Engineer: A phenylalanine on a loop marks this site on SseE, a pathogenicity island 2 effector protein from Yersinia.

The target sequence is: MKFNSQHIEQYLLSKGCVIQSAFFENSTIKLGSEFLFDEYRVIYRIEQRELIICSLEISTEKNTPGNFLALFNFLHKLGKEIADILIVRMLVIDNIANQPLRLMRSRLIRVLIAKGAFSKNIDGNDWLLFDVSTGK

The starting minibinder, 73 residues long, is: DDDEEYAELFRLARRFIKRLAKGTVSESSANQFYHLLLYFKRKSSSPREREELRLLMRRLRKNGLFFFFTFSQ

Predicted complex (target, then binder):
Amino acid sequence: MKFNSQHIEQYLLSKGCVIQSAFFENSTIKLGSEFLFDEYRVIYRIEQRELIICSLEISTEKNTPGNFLALFNFLHKLGKEIADILIVRMLVIDNIANQPLRLMRSRLIRVLIAKGAFSKNIDGNDWLLFDVSTGK
Amino acid sequence: DDDEEYAELFRLARRFIKRLAKGTVSESSANQFYHLLLYFKRKSSSPREREELRLLMRRLRKNGLFFFFTFSQ
């Protein structure tokens, strides 16, 4: 029952990803696990059969919407392939300092909703969720 | 050790708020720290700790600029 991390690690390894523990900056506080996908550094946790995307860090200044959609398709398929995961969830926070980034974010969110995501306010925060429980 | 980890979280928060005011915080660090606060709030069974974390998260939202990179790139 508490072997979810082994299944996701096996899946990621089969795709050629290296997994490491991620800590907040130079602290001893573990944030989650991380792997690289293209130019993205992805930090995740699994809690109560949910895959929680805690952080995306871009290693280059240049990024295209296609690169993000490829990452999203990867994460969605990852959630669908692992029987112990029912939900893939991502936190949505307003970016009030950068209006062009806010506009791009809105476009990407609309695309993800068209692909089956839905938003939900949980404990005062907006989350974007994908239900991957079908067939499990 | 949960008490020690909680105390370390608050030491980080005091330094983080100072860095945020100086504008020396990267957007990925801000997102990560907010997720860390959410994690501690979700796992805490202490009403006092949950309230302390709620107030801290509110102060960060008021004083900070957050980029959410899950979808913004």

How do they meet?

Analyst: All structures and binding changes here are computational predictions, not observations. That phenylalanine is target F24, whose loop meets binder helices 1 and 2. Helix 2 also crosses the target's strands, and an aromatic tail loop follows helix 3. Each round mutates the parent, the best binder so far.

Engineer: What do R61K in helix 3 and F68A in the tail do? The arginine grazes target N125, and the phenylalanine rests on target V92.

Analyst: The design ranks about level, so the parent stays. Binder K61 hydrogen-bonds to target N125 and the G124 backbone, while the alanine has no lasting contact. Gain and loss may cancel.

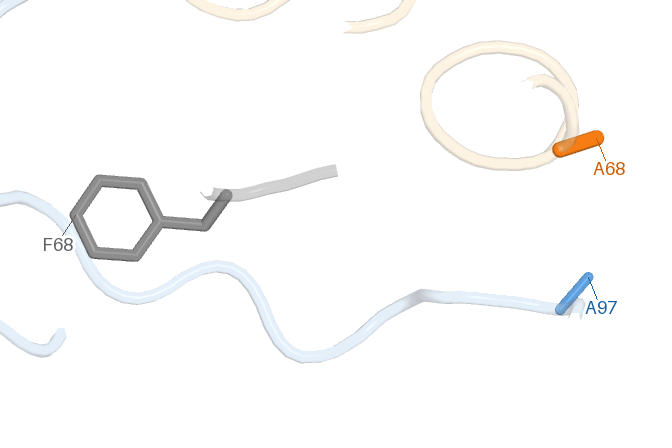
F68A near target A97, with the old binder overlaid on the new pose; the old side chain is gray, the new orange and target residues blue. Here and below, any dashes link polar atoms that lie close in one sampled model; the text goes by what most predictions agree on, which may be fewer bonds.

Engineer: What about H35N in helix 2, with M57E and R61K in helix 3? The histidine hydrogen-bonds to the target's C54 backbone and touches L91 and W127. The methionine has no steady partner, and the arginine grazes target N125.

Analyst: This outperforms in silico, and all three mutations carry forward. Binder N35 keeps the backbone bond without the L91 and W127 contacts, and both helix 3 residues skim target N125. Binder Y39 gains a hydrogen bond to target R45. A smaller polar residue may seat helix 2 better, though no mutation is isolated.

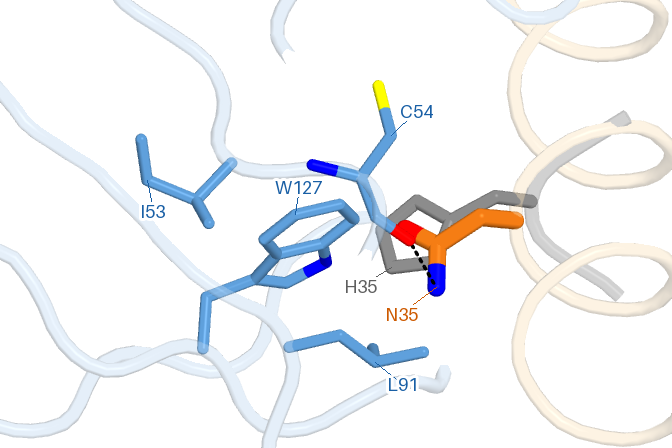
H35N among target I53, C54, L91 and W127.

Engineer: Take R19P in helix 1, with F67E and S72G in the tail. The old residues respectively form a salt bridge with target E25, lean on I93 and brush N63.

Analyst: That ranks worse. The bridge disappears, the glutamate lies against target L91 and I93, and the glycine makes only faint contact. Proline may disturb the helix, and a charge probably suits that greasy patch poorly.

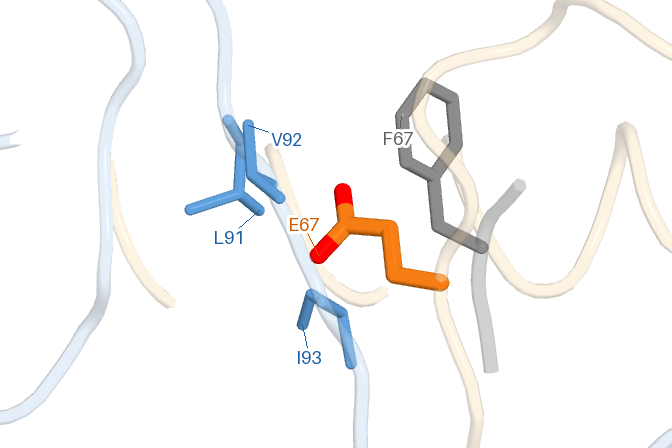
F67E beside target L91, V92 and I93.

Engineer: And N35M and L38F in helix 2, plus F71V in the tail? The asparagine bonds to target C54, the leucine meets target L91 and N125, and the phenylalanine meets target F68 and L108.

Analyst: They come out behind in the prediction, and the pose shifts. The methionine touches target C54, L91 and W127 without the hydrogen bond, the new ring meets I52 and W127, and the valine just reaches I58. Added packing apparently cannot replace the lost bond and tail contacts.

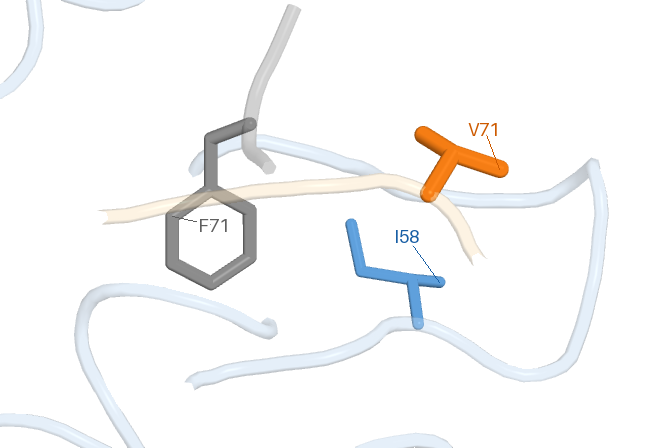
F71V near target I58, with the old binder overlaid on the new pose.

Engineer: How do E57Q and K61Q fare? Both old helix 3 residues only skim target N125.

Analyst: The pair underperforms in silico. Binder Q57 still skims it, Q61 loses touch, and Y39 loses its bond to target R45. Such faint contacts explain little, though the opposite charges might have steadied helix 3.

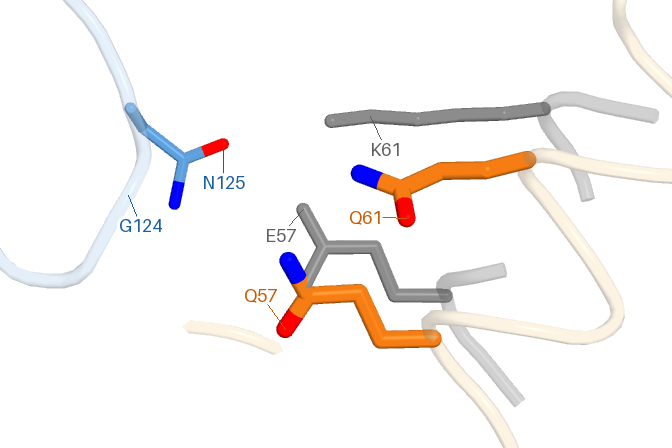
E57Q and K61Q near target G124 and N125.

Engineer: Consider S28F and Y39D in helix 2. The serine hydrogen-bonds to target E57, while the tyrosine bonds to target R45 and lies across it and E47.

Analyst: The result ranks far worse. The phenylalanine touches target E57 without bonding. The aspartate forms a salt bridge with target R45 but sits near the negative E47. Repulsion and lost hydrogen bonds plausibly outweigh that bridge.

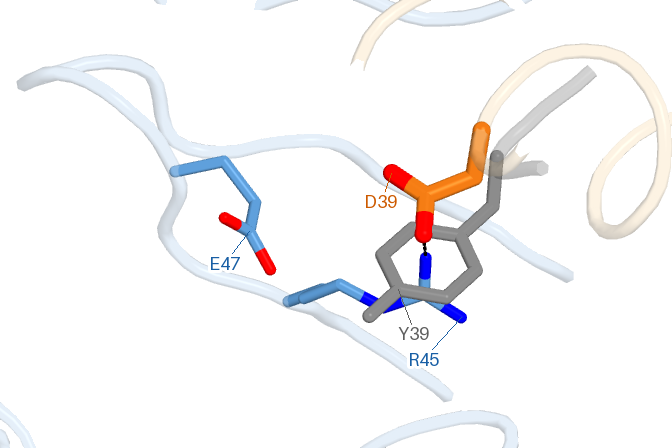
Y39D beside target R45 and E47.

Engineer: What of E5P in helix 1 and F66Y in the tail? The glutamate brushes target I29, and the phenylalanine brushes target I93, N95 and I96.

Analyst: In the prediction, they come out far behind. The proline still brushes I29, the tyrosine finds no steady partner, and binder L38 and Y39 lose interactions. The mutated residues' light contacts don't explain so large a drop; proline may disrupt helix 1.

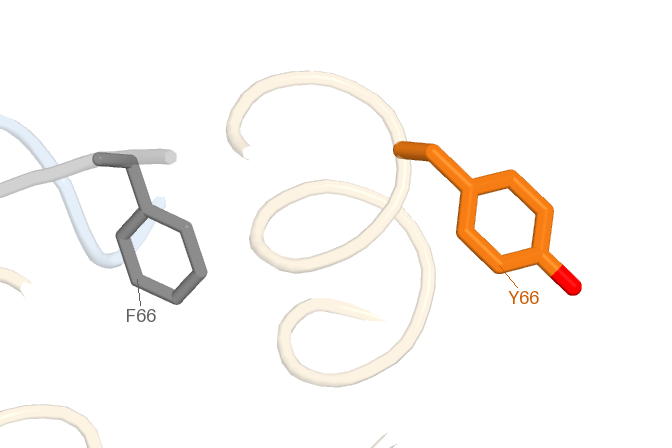
F66Y, with the old binder overlaid on the new pose and no target residue near enough to draw.

Engineer: Suppose N35V comes with F66S, replacing the asparagine bonded to target C54 and that same lightly engaged phenylalanine.

Analyst: It ranks worse than the parent. Valine touches C54 but has no side-chain group to bond with, and serine holds no contact. Binder R42 gains a bridge to target E50, which seemingly fails to compensate.

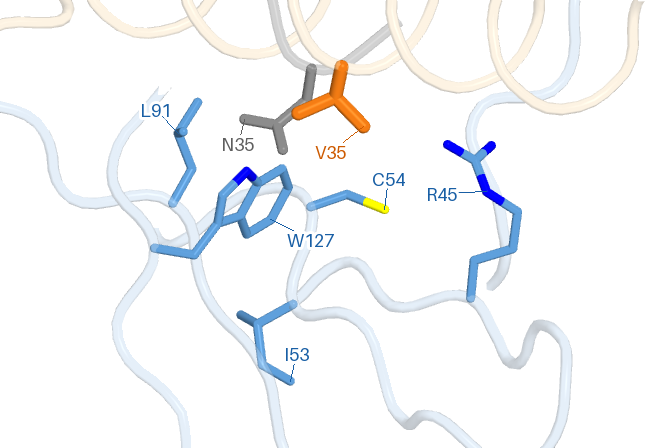
N35V among target R45, I53, C54, L91 and W127.

Engineer: How about F33I, L38Y and K41V, all in helix 2? The phenylalanine sits on target F24, the leucine on L91 and N125, and the lysine just reaches D123.

Analyst: This underperforms by a wide margin in silico. The isoleucine keeps target F24, the tyrosine bonds to R89 and meets W127, and the valine has no partner. Binder Y39 loses its hydrogen bond and R42 its salt bridge, so the bulkier residue at 38 may unseat this stretch.

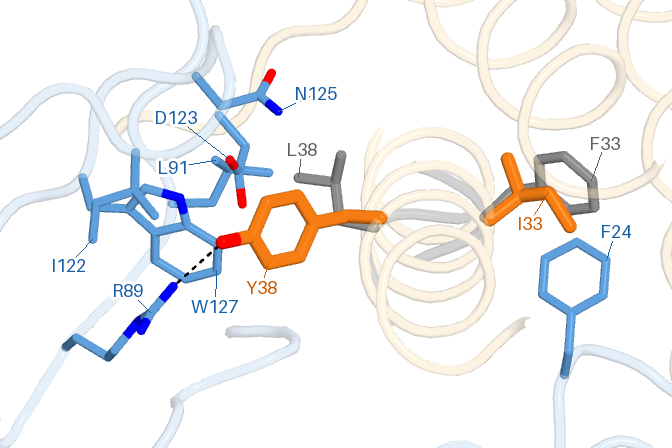
L38Y and F33I with target F24, R89, L91, D123, N125 and W127.

Engineer: And R42H in helix 2 with T70I in the tail? The arginine pairs with target E47, though near the positive R89, and the threonine grazes target L56.

Analyst: That comes out behind in the prediction. The histidine hardly reaches target E47 and D123, and the isoleucine makes no steady contact. The salt bridge is probably worth the nearby repulsion.

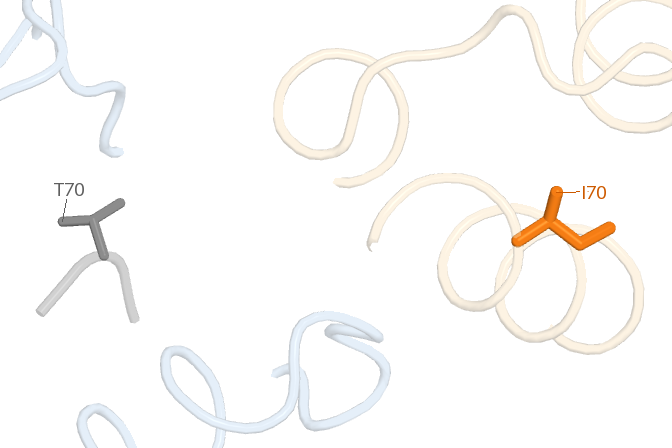
T70I, with the old binder overlaid on the new pose and no target residue near enough to draw.

Engineer: What happens with F33M and Y34L in helix 2? The phenylalanine meets target F24. The tyrosine lies on target L91 and I93 and hydrogen-bonds to N125.

Analyst: The design ranks better and becomes the parent. The methionine keeps target F24 and the leucine keeps L91. Binder L36 now also reaches F24, K41 bridges to target D123, and K61 bonds to target N125. Shedding two rings may let the neighbors settle closer, but neither mutation can be credited alone.

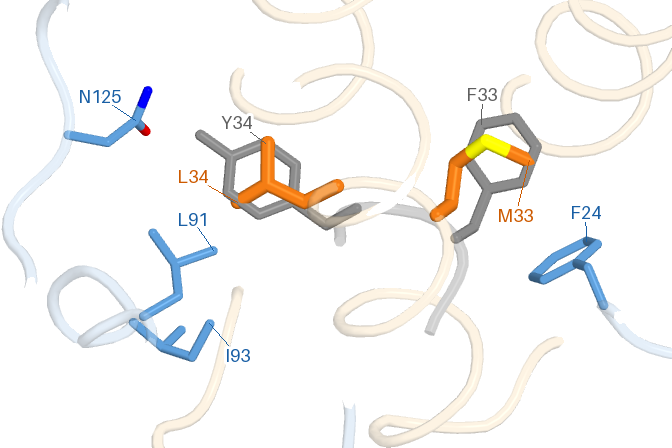
Y34L and F33M with target F24, L91, I93 and N125.

Engineer: Consider L12A in helix 1, L38D in helix 2 and L65R in the tail. The first leucine covers target F24, S27 and I29, the second L91 and N125, the third A97.

Analyst: In silico, the trio underperforms. The pose shifts, the alanine only grazes target I29, the aspartate meets W127, and the arginine brushes N95. Lost hydrophobic packing is a likely cause.

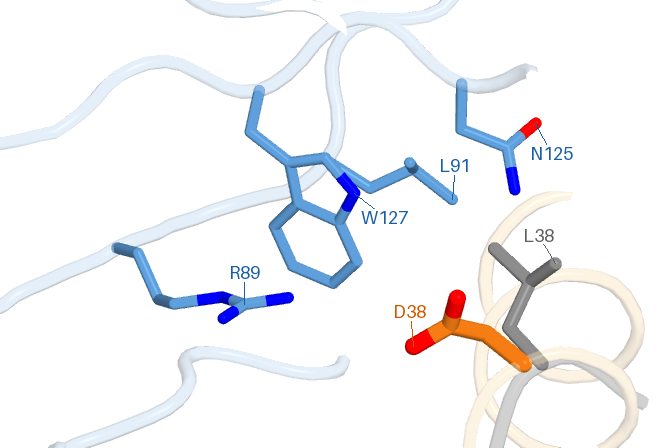
L38D among target R89, L91, N125 and W127.

Engineer: What about S28Y, Q32L and N35I? These helix 2 residues hydrogen-bond to target E57, S55 and C54 respectively, and the glutamine also touches F24 and L31.

Analyst: Together they rank worse. The tyrosine lies on target E57, the leucine on F24 and L31, and the isoleucine on C54 and L91, but the bonds vanish. This strip of strand appears to prefer polar partners.

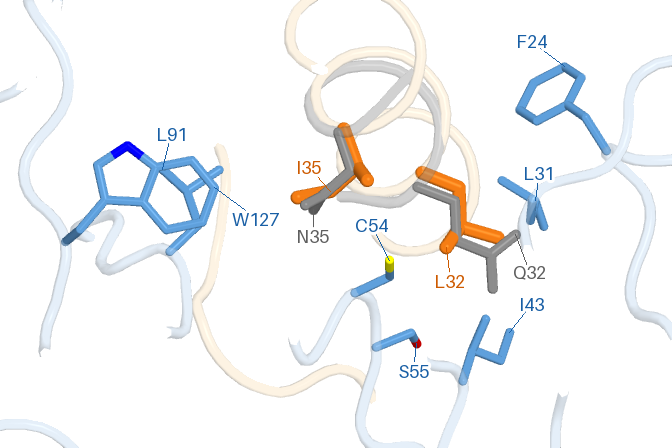
Q32L and N35I with target F24, L31, C54, S55 and L91.

Engineer: Take S29K and K41R in helix 2, with F68A. The serine touches target F24, the lysine bridges to D123, and the tail phenylalanine now rests on M90 and R105.

Analyst: They come out about even, and the parent stays. The arginine preserves the bridge, while the alanine loses contact. Binder K29 touches target E25 and pairs with target E57 but nears target R41, so attraction and repulsion may offset.

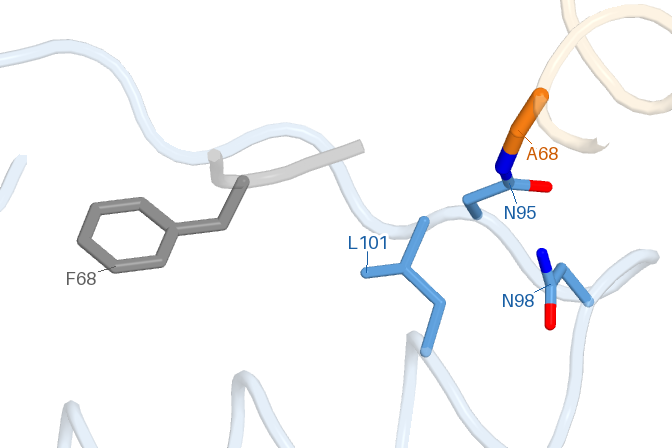
F68A near target N95, N98 and L101, with the old binder overlaid on the new pose.

Engineer: And K62E in helix 3 with F68A? The lysine has no steady partner, and the phenylalanine meets target M90 and R105.

Analyst: The ranking is essentially unchanged, and neither is kept. The glutamate is also unpartnered, and the alanine skims target L91, V92 and I93. Both positions seem to contribute little.

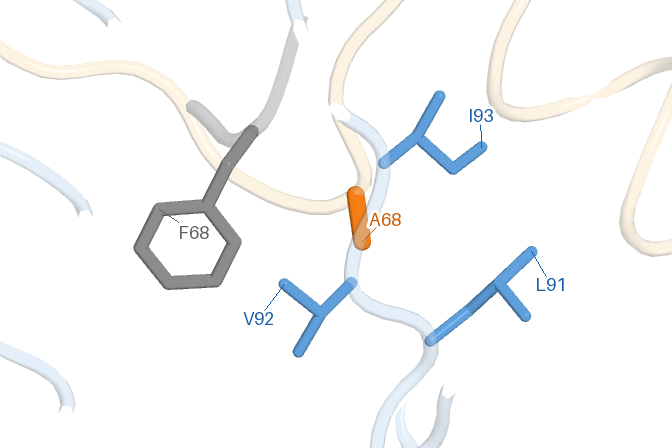
F68A near target L91, V92 and I93, with the old binder overlaid on the new pose.

Engineer: What if only S29K accompanies F68A, replacing the serine on target F24 and the ring on M90 and R105?

Analyst: It roughly ties with the parent, which stays. The lysine lies against target E25, and the alanine again skims L91 to I93. Since the outcome is similar with K41R, either positive residue seems to serve at binder position 41.

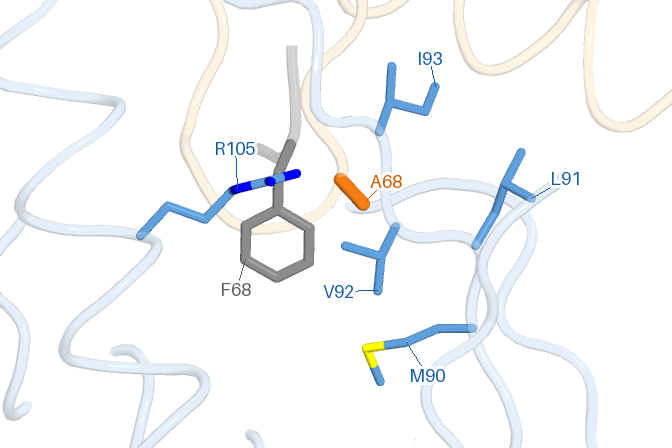
F68A with target M90, L91, V92, I93 and R105.

Engineer: Which design leads overall?

Analyst: The one carrying F33M, Y34L, H35N, M57E and R61K. It ranks far better than the start, and its interface is confidently predicted.

Its sequence is: DDDEEYAELFRLARRFIKRLAKGTVSESSANQMLNLLLYFKRKSSSPREREELRLLERRLKKNGLFFFFTFSQ

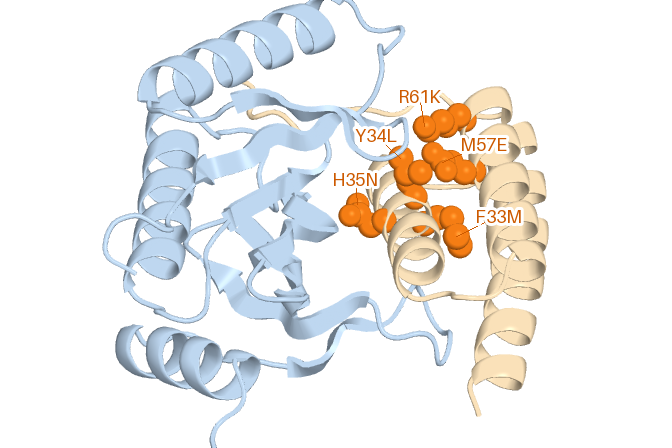
The final complex, with the target pale blue, the binder pale orange and side chains changed from the start as orange spheres.

Engineer: So what does this target want from a binder?

Analyst: The predictions favor hydrophobic cover for target F24, I29 and L31, supplied by binder L12, F16, M33, L36 and F40, with leucines at 34 and 38 against target L91. Along the strand they favor hydrogen-bonding side chains at binder 28, 32 and 35. Around these, binder R19, K41 and R42 pair with target E25, D123 and E47, binder Y39 bonds to target R45, and binder E57 and K61 bond to target N125.

Binder F68 looks dispensable, but designs replacing F66, F67 or F71 rank worse. The predictions also disfavor prolines in helix 1, greasy replacements for the polar residues facing the strand, rings or an acid at 38, and an acid at 39. Because the mutations come in groups, these preferences remain inferences.